# A nanobody against a BamE domain protein from Nevskia

The site on this BamE domain-containing outer membrane protein assembly factor from Nevskia is built mostly of β-strands, with leucine and isoleucine lying close to lysine, arginine and glutamate. A binder has to cover greasy side chains without stranding the charged ones. Every structure and binding outcome here comes from computational prediction rather than measurement.

Target sequence: MNAFRAVTLAGVFALAACSSKVTPENYDKIGPGMSRAEVHAILGKPDDVNAEDIGGLLSLSKERWHAGKKVLTVTYGNDSVALKSFETESDTPK

Starting nanobody: QVQLQESGGGLVQAGGSLRLSCAASGSTLKNYAVGWYRQAPGKEREQVAGILIDGSAAYADSVKGRFTISRDNDTVYLQMNSLKPEDTAVYYCAATDLAGTETLRFPTYWGQGTQVTVSS

In silico complex, binder last:
């Protein structure tokens, strides 16, 4: 009969969803030539997406996934992995 | 810091061929997309060819079948065959840092340009 139990459950559920696929092991599975769909099957939905053309001819995009202080970045050329990195964010503790 | 220097431009008769080179110094091009651009008098600069680090290439429709872009570690080439007077322009190579975090639409570095003149 106490409403505080329902609030507790909702708060816990919201926090549990965030981090399980962005790991060094999964980073190592990403390779050159891999499709965007294959990357998403390994890492899940990206946190950030930027897509642009260079000069109207070369399609590029970057996708980012956050894992604590680290950011996994995949750069695609023509929907195929061209580069990857897994780096600590530049605004580290002072 | 990458510096780019074009060479191989000149005067050629229609139907002829030229090969442009773009040499990099200061660093390698291994993480760069590279493009050839041209600008004719009174026109906007346009990209005519581009190449990714894996060798995948794309071409503007106006040059497809006649121009071929290729690369090695520090040099990018543009083979231009079956040249037409409309191909007369200053040709620039330009490099875009694929590892960089911003400005994917604009090249990071530009060469100084080389003149190509196709006489009829």
């Amino acid at each position: 009969m106490n409403a505080f139990r329902a609030v507790t459950l909702a708060g816990v559920f919201a926090l549990a969803a965030c981090s399980s696929k962005v790991t060094p092991e999964n980073y190592d599975k990403i390779g050159p030539g891999m499709s965007r769909a294959e990357v998403h099957a390994i890492l899940g939905k990206p946190d950030d997406v930027n897509a642009e053309d260079i000069g109207g001819l070369l399609s590029l995009s970057k996708e980012r996934w956050h894992a604590g202080k680290k950011v996994l970045t995949v750069t695609y050329g023509n929907d195929s992995v061209a580069l990857k990195s897994f780096e600590t964010e530049s605004d580290t503790p002072k | 810091q990458v510096q780019l220097q074009e060479s191989g431009g000149g005067l050629v008769q229609a139907g002829g061929s030229l090969r442009l080179s773009c040499a990099a110094s200061g660093s390698t091009l291994k993480n760069y997309a590279v493009g050839w651009y041209r600008q004719a008098p009174g026109k906007e600069r346009e990209q005519v060819a581009g190449i990714l680090i894996d060798g995948s290439a794309a071409y503007a429709d106006s040059v497809k079948g006649r121009f071929t872009i290729s690369r090695d570690n520090d040099t990018v080439y543009l083979q231009m065959n079956s040249l037409k007077p409309e191909d007369t322009a200053v040709y620039y190579c330009a490099a875009t840092d694929l590892a960089g975090t911003e400005t994917l639409r604009f090249p990071t570095y530009w060469g100084q340009g080389t003149q190509v003149t196709v006489s009829s």

Numbering runs sequentially along each chain and follows no antibody scheme. Each round changes the baseline, the best nanobody so far, and is compared with it.

## 1. Leu98Asn

Leu98Asn is a large predicted loss for binding. In CDR3, Leu98 rests against target Leu60 and hydrogen-bonds to target Lys62 through the backbone. The variant has no reliable pose, probably because a polar amide covers leucine poorly.

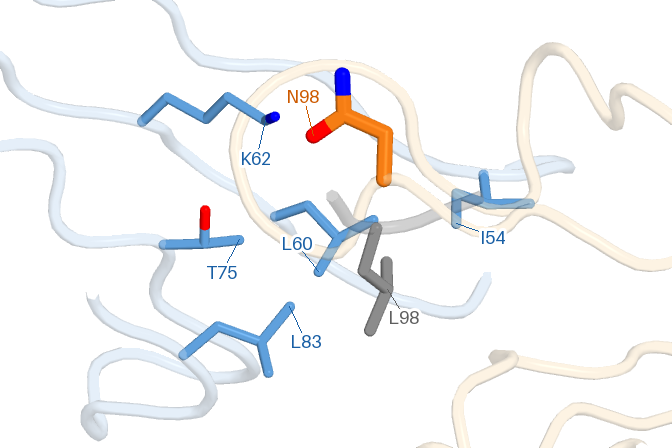
Leu98Asn overlaid on the baseline pose, with the old side chain gray, the new one orange, and target residues including Leu60 and Lys62 blue. The close-ups each come from a single predicted structure, whose polar contacts are dashed; only those that persist from model to model count as bonds in the text.

## 2. Ala58Gln

With Ala58Gln, the predicted hold on the target tightens greatly. Alanine at this CDR2 position touches only target Leu57, while glutamine also reaches Leu58, and binder Gln47 gains contact with target Ile54. The longer side chain plausibly covers more hydrophobic surface. This becomes the baseline.

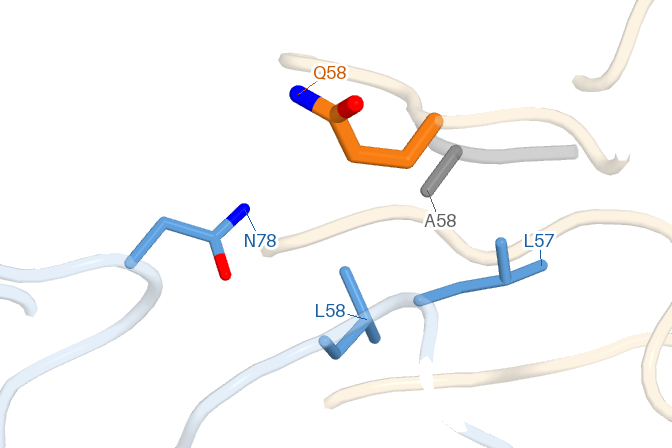
Ala58Gln beside target Leu57, Leu58 and Asn78.

## 3. Leu104Asn

Next is Leu104Asn, which is predicted to hurt binding badly. Leu104 in CDR3 lies against target Asn50, Leu60, Ser61 and Lys62, with a backbone hydrogen bond to Asn50. Asparagine yields no dependable pose, suggesting that this partly polar patch still needs a nonpolar partner.

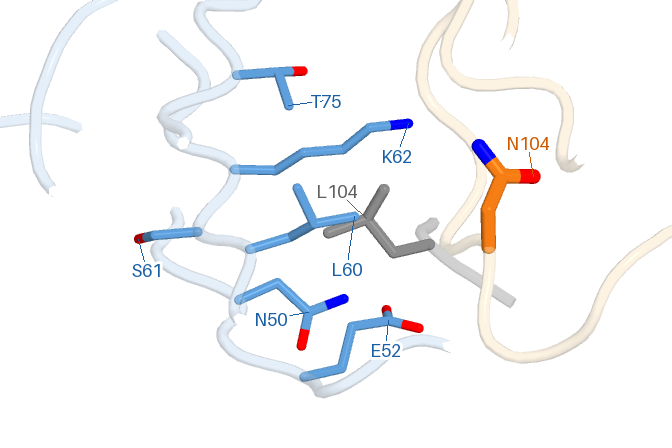
Leu104Asn near target Asn50, Leu60, Ser61 and Lys62.

## 4. Thr101Ser

Thr101Ser is a predicted loss for binding. Thr101 in CDR3 contacts target Val71 and Glu87 and forms a backbone hydrogen bond with Arg64, whereas serine only grazes Arg64. Binder Gln47 also loses target Ile54, and Leu104 stops packing against Asn50. Threonine's methyl group may help seat the loop in this baseline.

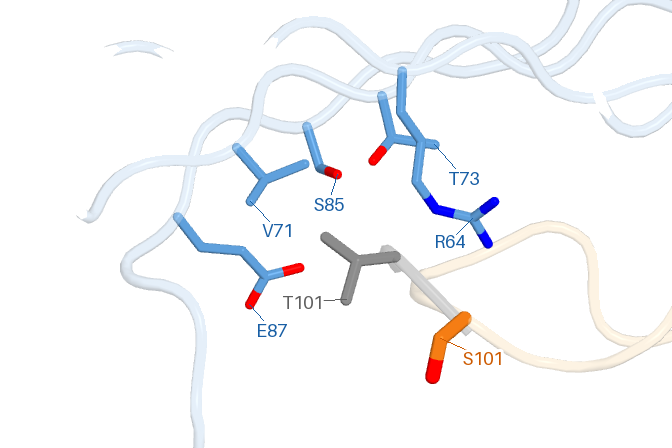
Thr101Ser near target Arg64, Val71 and Glu87.

## 5. Ile53Tyr

With Ile53Tyr, the modelled hold loosens sharply. Isoleucine in CDR2 meets target Leu83, while tyrosine contacts Ala82 instead. The ring apparently cannot reproduce the compact fit between two branched side chains.

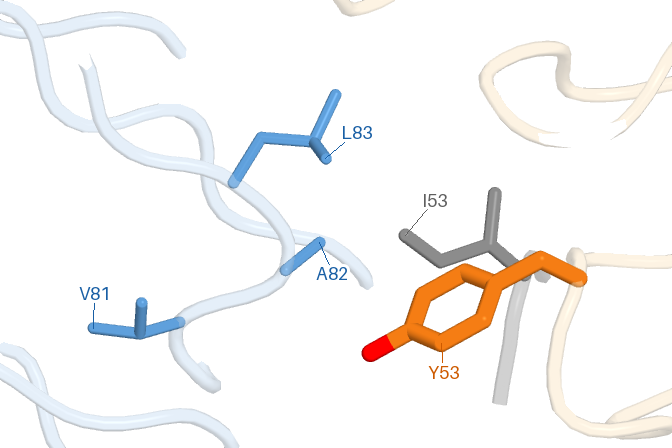
Ile53Tyr beside target Ala82 and Leu83.

## 6. Leu104Trp

Leu104Trp is expected to hurt binding severely. Tryptophan keeps target Leu60 and Lys62, trades Asn50 and Ser61 for Ile54 and Thr75, and moves its backbone hydrogen bond to Glu52. Binder Thr103 also bonds to Glu52, but Leu98 loses its backbone bonds to target Lys62 and Thr75, and Gln47 loses Ile54. The bulky ring seems to displace the loop, so hydrophobicity alone is not enough.

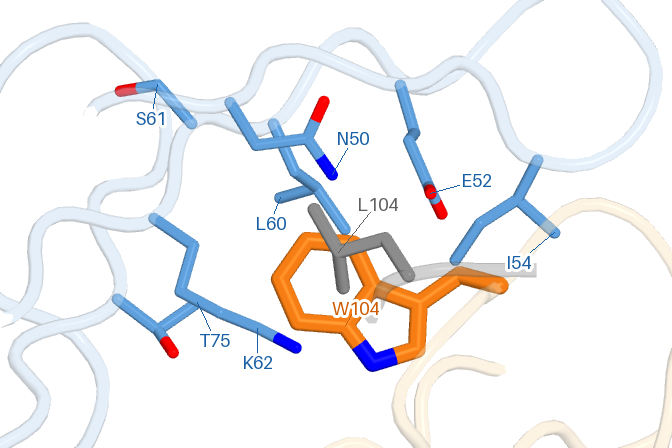
Leu104Trp among target Glu52, Ile54, Leu60, Lys62 and Thr75.

## 7. Leu98Thr + Leu104Glu

Leu98Thr + Leu104Glu is a major computed loss for binding. Both leucines cover target Leu60, and in this baseline Leu98 also touches Thr75. The variant has no credible pose. Lost nonpolar cover is a likely cause, though the two changes cannot be separated.

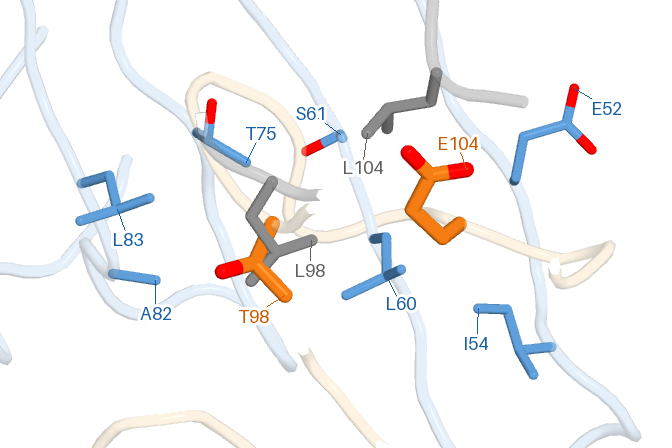
Leu98Thr + Leu104Glu overlaid on the baseline pose near target Glu52, Leu60 and Thr75.

## 8. Leu104Asp

With Leu104Asp, the predicted hold weakens drastically. No trustworthy pose replaces leucine's contacts with the target. Although target Lys62 is close, burying a carboxylate against Leu60 probably costs more than a salt bridge could repay.

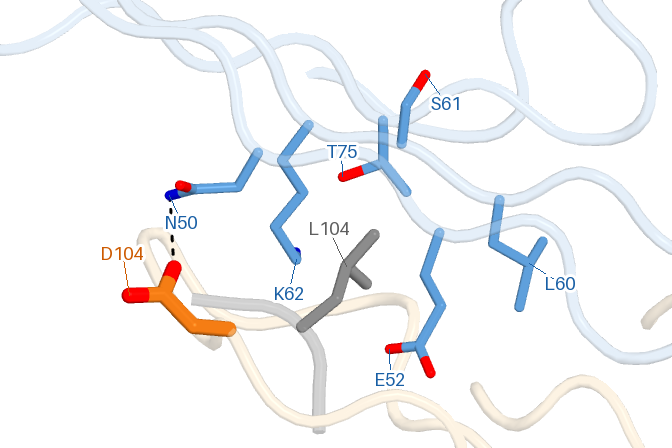
Leu104Asp near target Glu52, Leu60 and Lys62.

## 9. Thr96Arg + Phe106Met

Now consider Thr96Arg + Phe106Met, predicted to hurt binding heavily. In CDR3, Thr96 contacts target Ile54 and Leu60, and Phe106 contacts Ile54. Arginine merely brushes Gly55 and Leu60, and methionine has no consistent partner. Binder Gln47 loses target Ile54 and Gly55, and Thr101 loses Glu87. Uncovering Ile54 may explain the result, but neither change can be singled out.

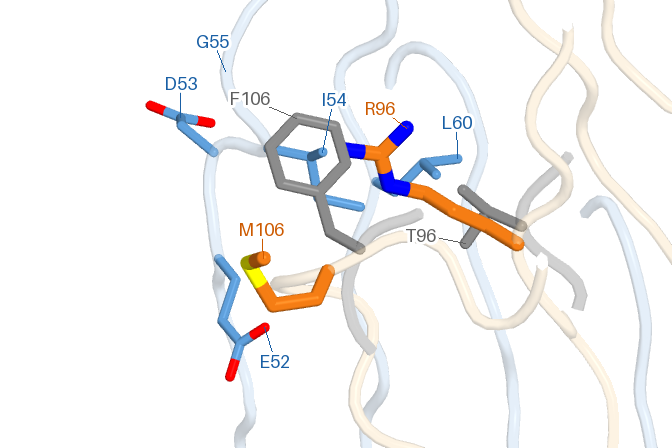
Thr96Arg + Phe106Met near target Ile54, Gly55 and Leu60.

## 10. Ala33Val + Gln58Ala

Ala33Val + Gln58Ala is a steep predicted loss for binding. Ala33 in CDR1 touches target Leu60, Gln58 touches Leu57 and Leu58, and the variant has no reliable pose. Restoring Ala58 undoes the gain of round 2, while any added crowding from valine is untested on its own.

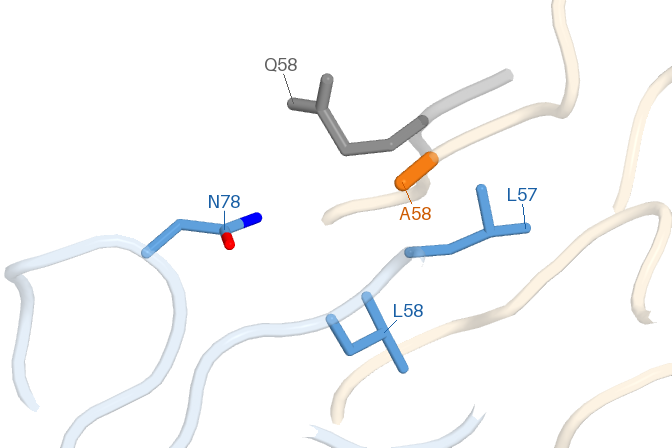
Gln58Ala beside target Leu57, Leu58 and Asn78.

## 11. Ile51Arg

With Ile51Arg, the computed hold loosens greatly. Ile51 in CDR2 hardly reaches target Leu58, so its contacts do not explain why no convincing pose remains. This position usually faces the nanobody core, where a charge could disturb the fold.

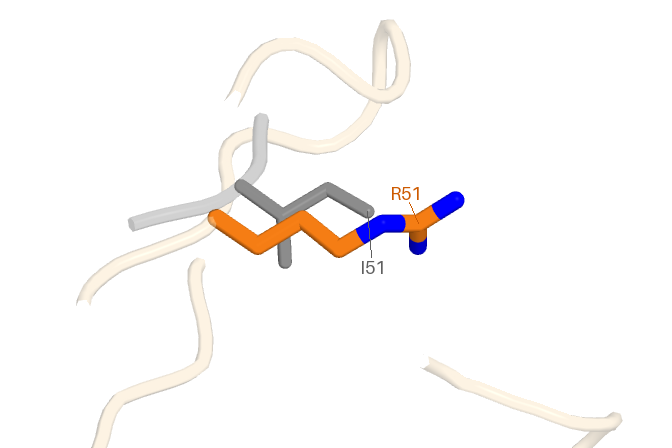
Ile51Arg, with no target residue close enough to draw.

## 12. Gln58Tyr

Gln58Tyr is predicted to hurt binding considerably. Glutamine's contacts with target Leu57 and Leu58 give way to an uncertain pose. Since alanine also trails glutamine, the position may suit a side chain with reach and flexibility but without a rigid ring.

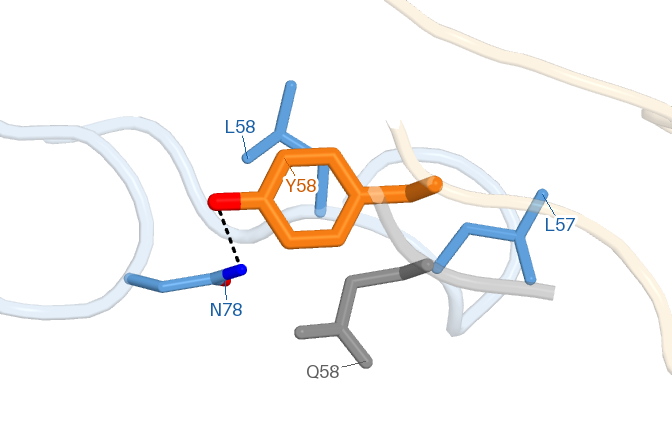
Gln58Tyr beside target Leu57, Leu58 and Asn78.

## 13. Ala33Trp + Ala99Trp

Ala33Trp + Ala99Trp is a large modelled loss for binding. Ala33 sits against target Leu60, and Ala99 in CDR3 forms a backbone hydrogen bond with target Lys62. No dependable pose emerges, and either tryptophan could be too large for such a close approach.

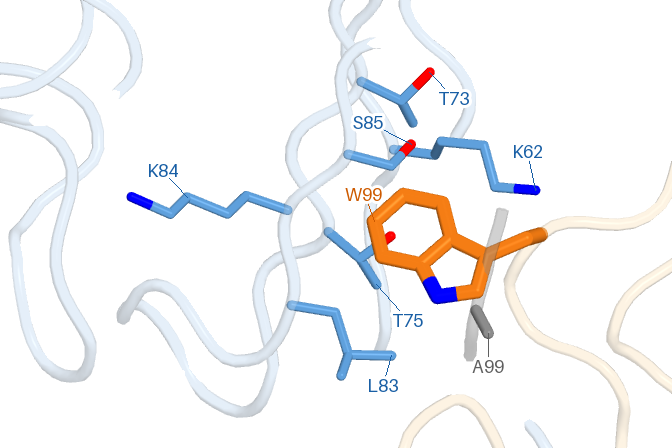
Ala99Trp near target Lys62, Thr73, Thr75 and Ser85.

## 14. Phe106Asp

With Phe106Asp, the expected hold slackens dramatically. Phenylalanine covers target Ile54, but aspartate finds no lasting contact. Binder Leu104 gains target Glu52 and Arg105 forms a backbone bond with Gly55, while Leu98 loses Thr75 and Gln47 loses Ile54. Removing the ring appears to rearrange the interface at the expense of its packing.

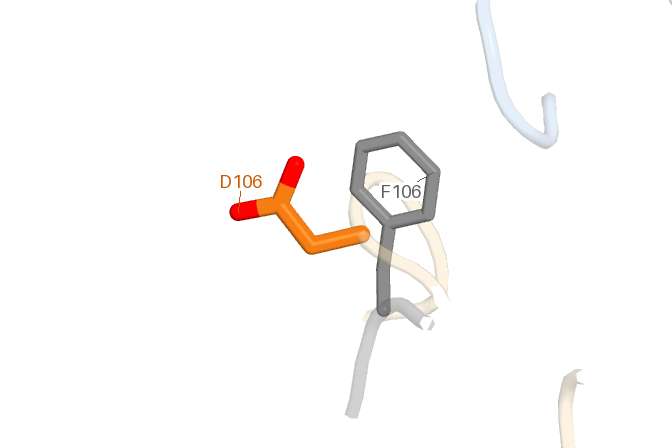
Phe106Asp, with the old binder overlaid on the new pose and no target residue close enough to draw.

## 15. Leu98Asp

Turning to Leu98Asp, the prediction is that it hurts binding badly. Leucine packs against target Leu60 and Thr75, with backbone bonds to Lys62 and Thr75, and aspartate gives no credible pose. As with asparagine, a polar group seems unable to replace that nonpolar cover.

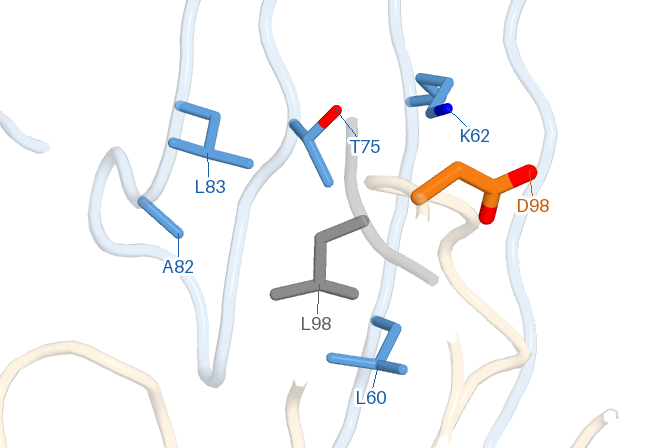
Leu98Asp overlaid on the baseline pose near target Leu60, Lys62 and Thr75.

## 16. Thr101Ser + Pro107Lys

Thr101Ser + Pro107Lys is a large predicted gain for binding. Serine keeps the backbone bond to target Arg64 but gives up Val71 and Glu87. Neither proline nor lysine at CDR3 position 107 touches the target consistently. Elsewhere, binder Tyr37 gains target Gly55, Gln47 bonds to the Leu57 backbone, and Leu104 reaches Asp48. Gln47 loses target Ile54, and Gln58 loses Leu57 and Leu58.

Thr101Ser alone fares worse in round 4, so Pro107Lys appears to matter, by itself or together with serine. Removing proline's backbone constraint may let CDR3 settle differently. Both changes join Ala58Gln in the new baseline.

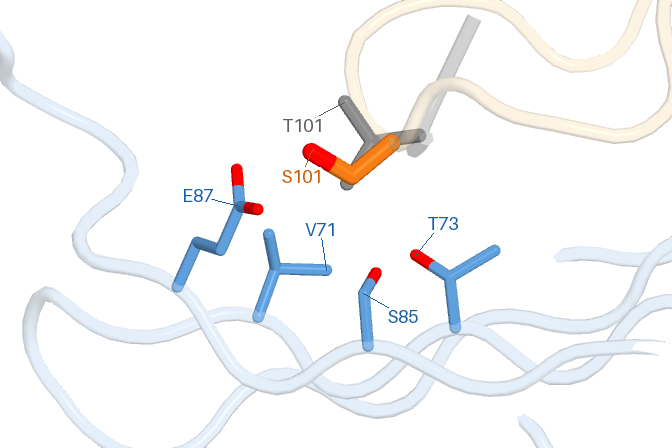
Thr101Ser near target Val71, Thr73, Ser85 and Glu87.

## 17. Ser101Val

With Ser101Val, the predicted hold is essentially unchanged. Valine exchanges the backbone bond to target Arg64 for packing against Thr73, and binder Ala99 loses its backbone bond to target Lys62. The gain and losses may roughly cancel. The baseline keeps serine.

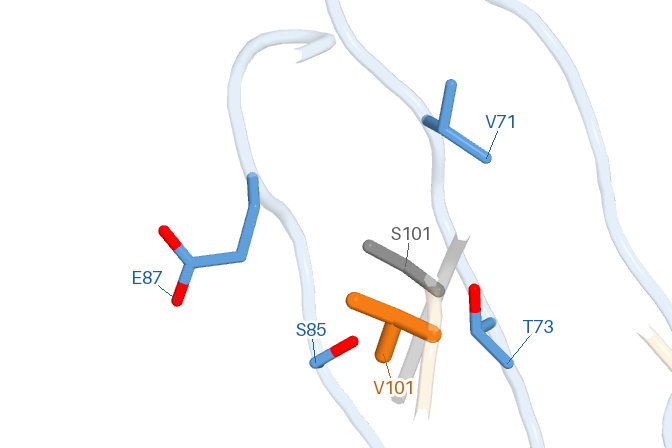
Ser101Val near target Val71, Thr73, Ser85 and Glu87.

## The final design

The best design carries Ala58Gln + Thr101Ser + Pro107Lys. It is predicted to bind far better than the starting nanobody, with a confidently modelled interface.

Final nanobody: QVQLQESGGGLVQAGGSLRLSCAASGSTLKNYAVGWYRQAPGKEREQVAGILIDGSAQYADSVKGRFTISRDNDTVYLQMNSLKPEDTAVYYCAATDLAGSETLRFKTYWGQGTQVTVSS

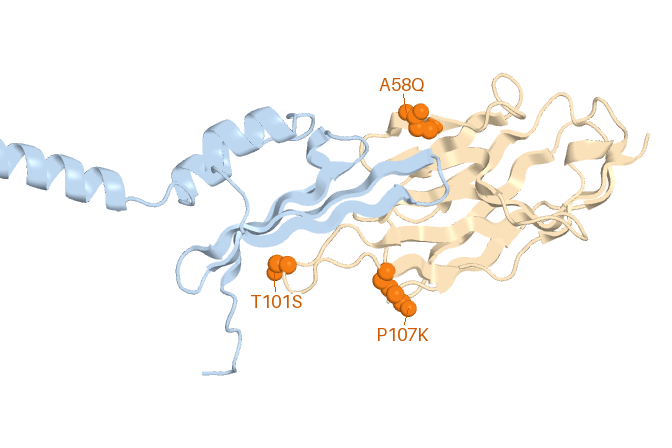
The final complex, with the target pale blue, the binder pale orange, and side chains that differ from the start as orange spheres.

## What this target wants

The predictions favor nonpolar cover of target Leu60 and its neighbors by CDR3. That means leucine at binder positions 98 and 104 and phenylalanine at 106, which in the final design lies against target Glu52, Leu60, Ser61, Lys62 and Thr75. Backbone hydrogen bonds from the same loop to target Asn50, Lys62, Arg64 and Thr75 complete this central patch.

Around it, they favor compact, branched Ile53 against target Leu83. Binder Leu52 covers target Leu58, and framework Tyr37 and Gln47 meet the stretch around Gly55, although these three are never varied. Glutamine is the preferred residue tried at 58, even though its direct contacts do not persist. With lysine at 107, position 101 accepts serine or valine.

The predictions argue against asparagine or aspartate at 98 and 104, aspartate at 106, arginine at 51, and aromatic rings at 53, 58 and 104. Enlarging Ala33, Thr96 or Ala99 also looks risky, though that evidence comes only from paired changes.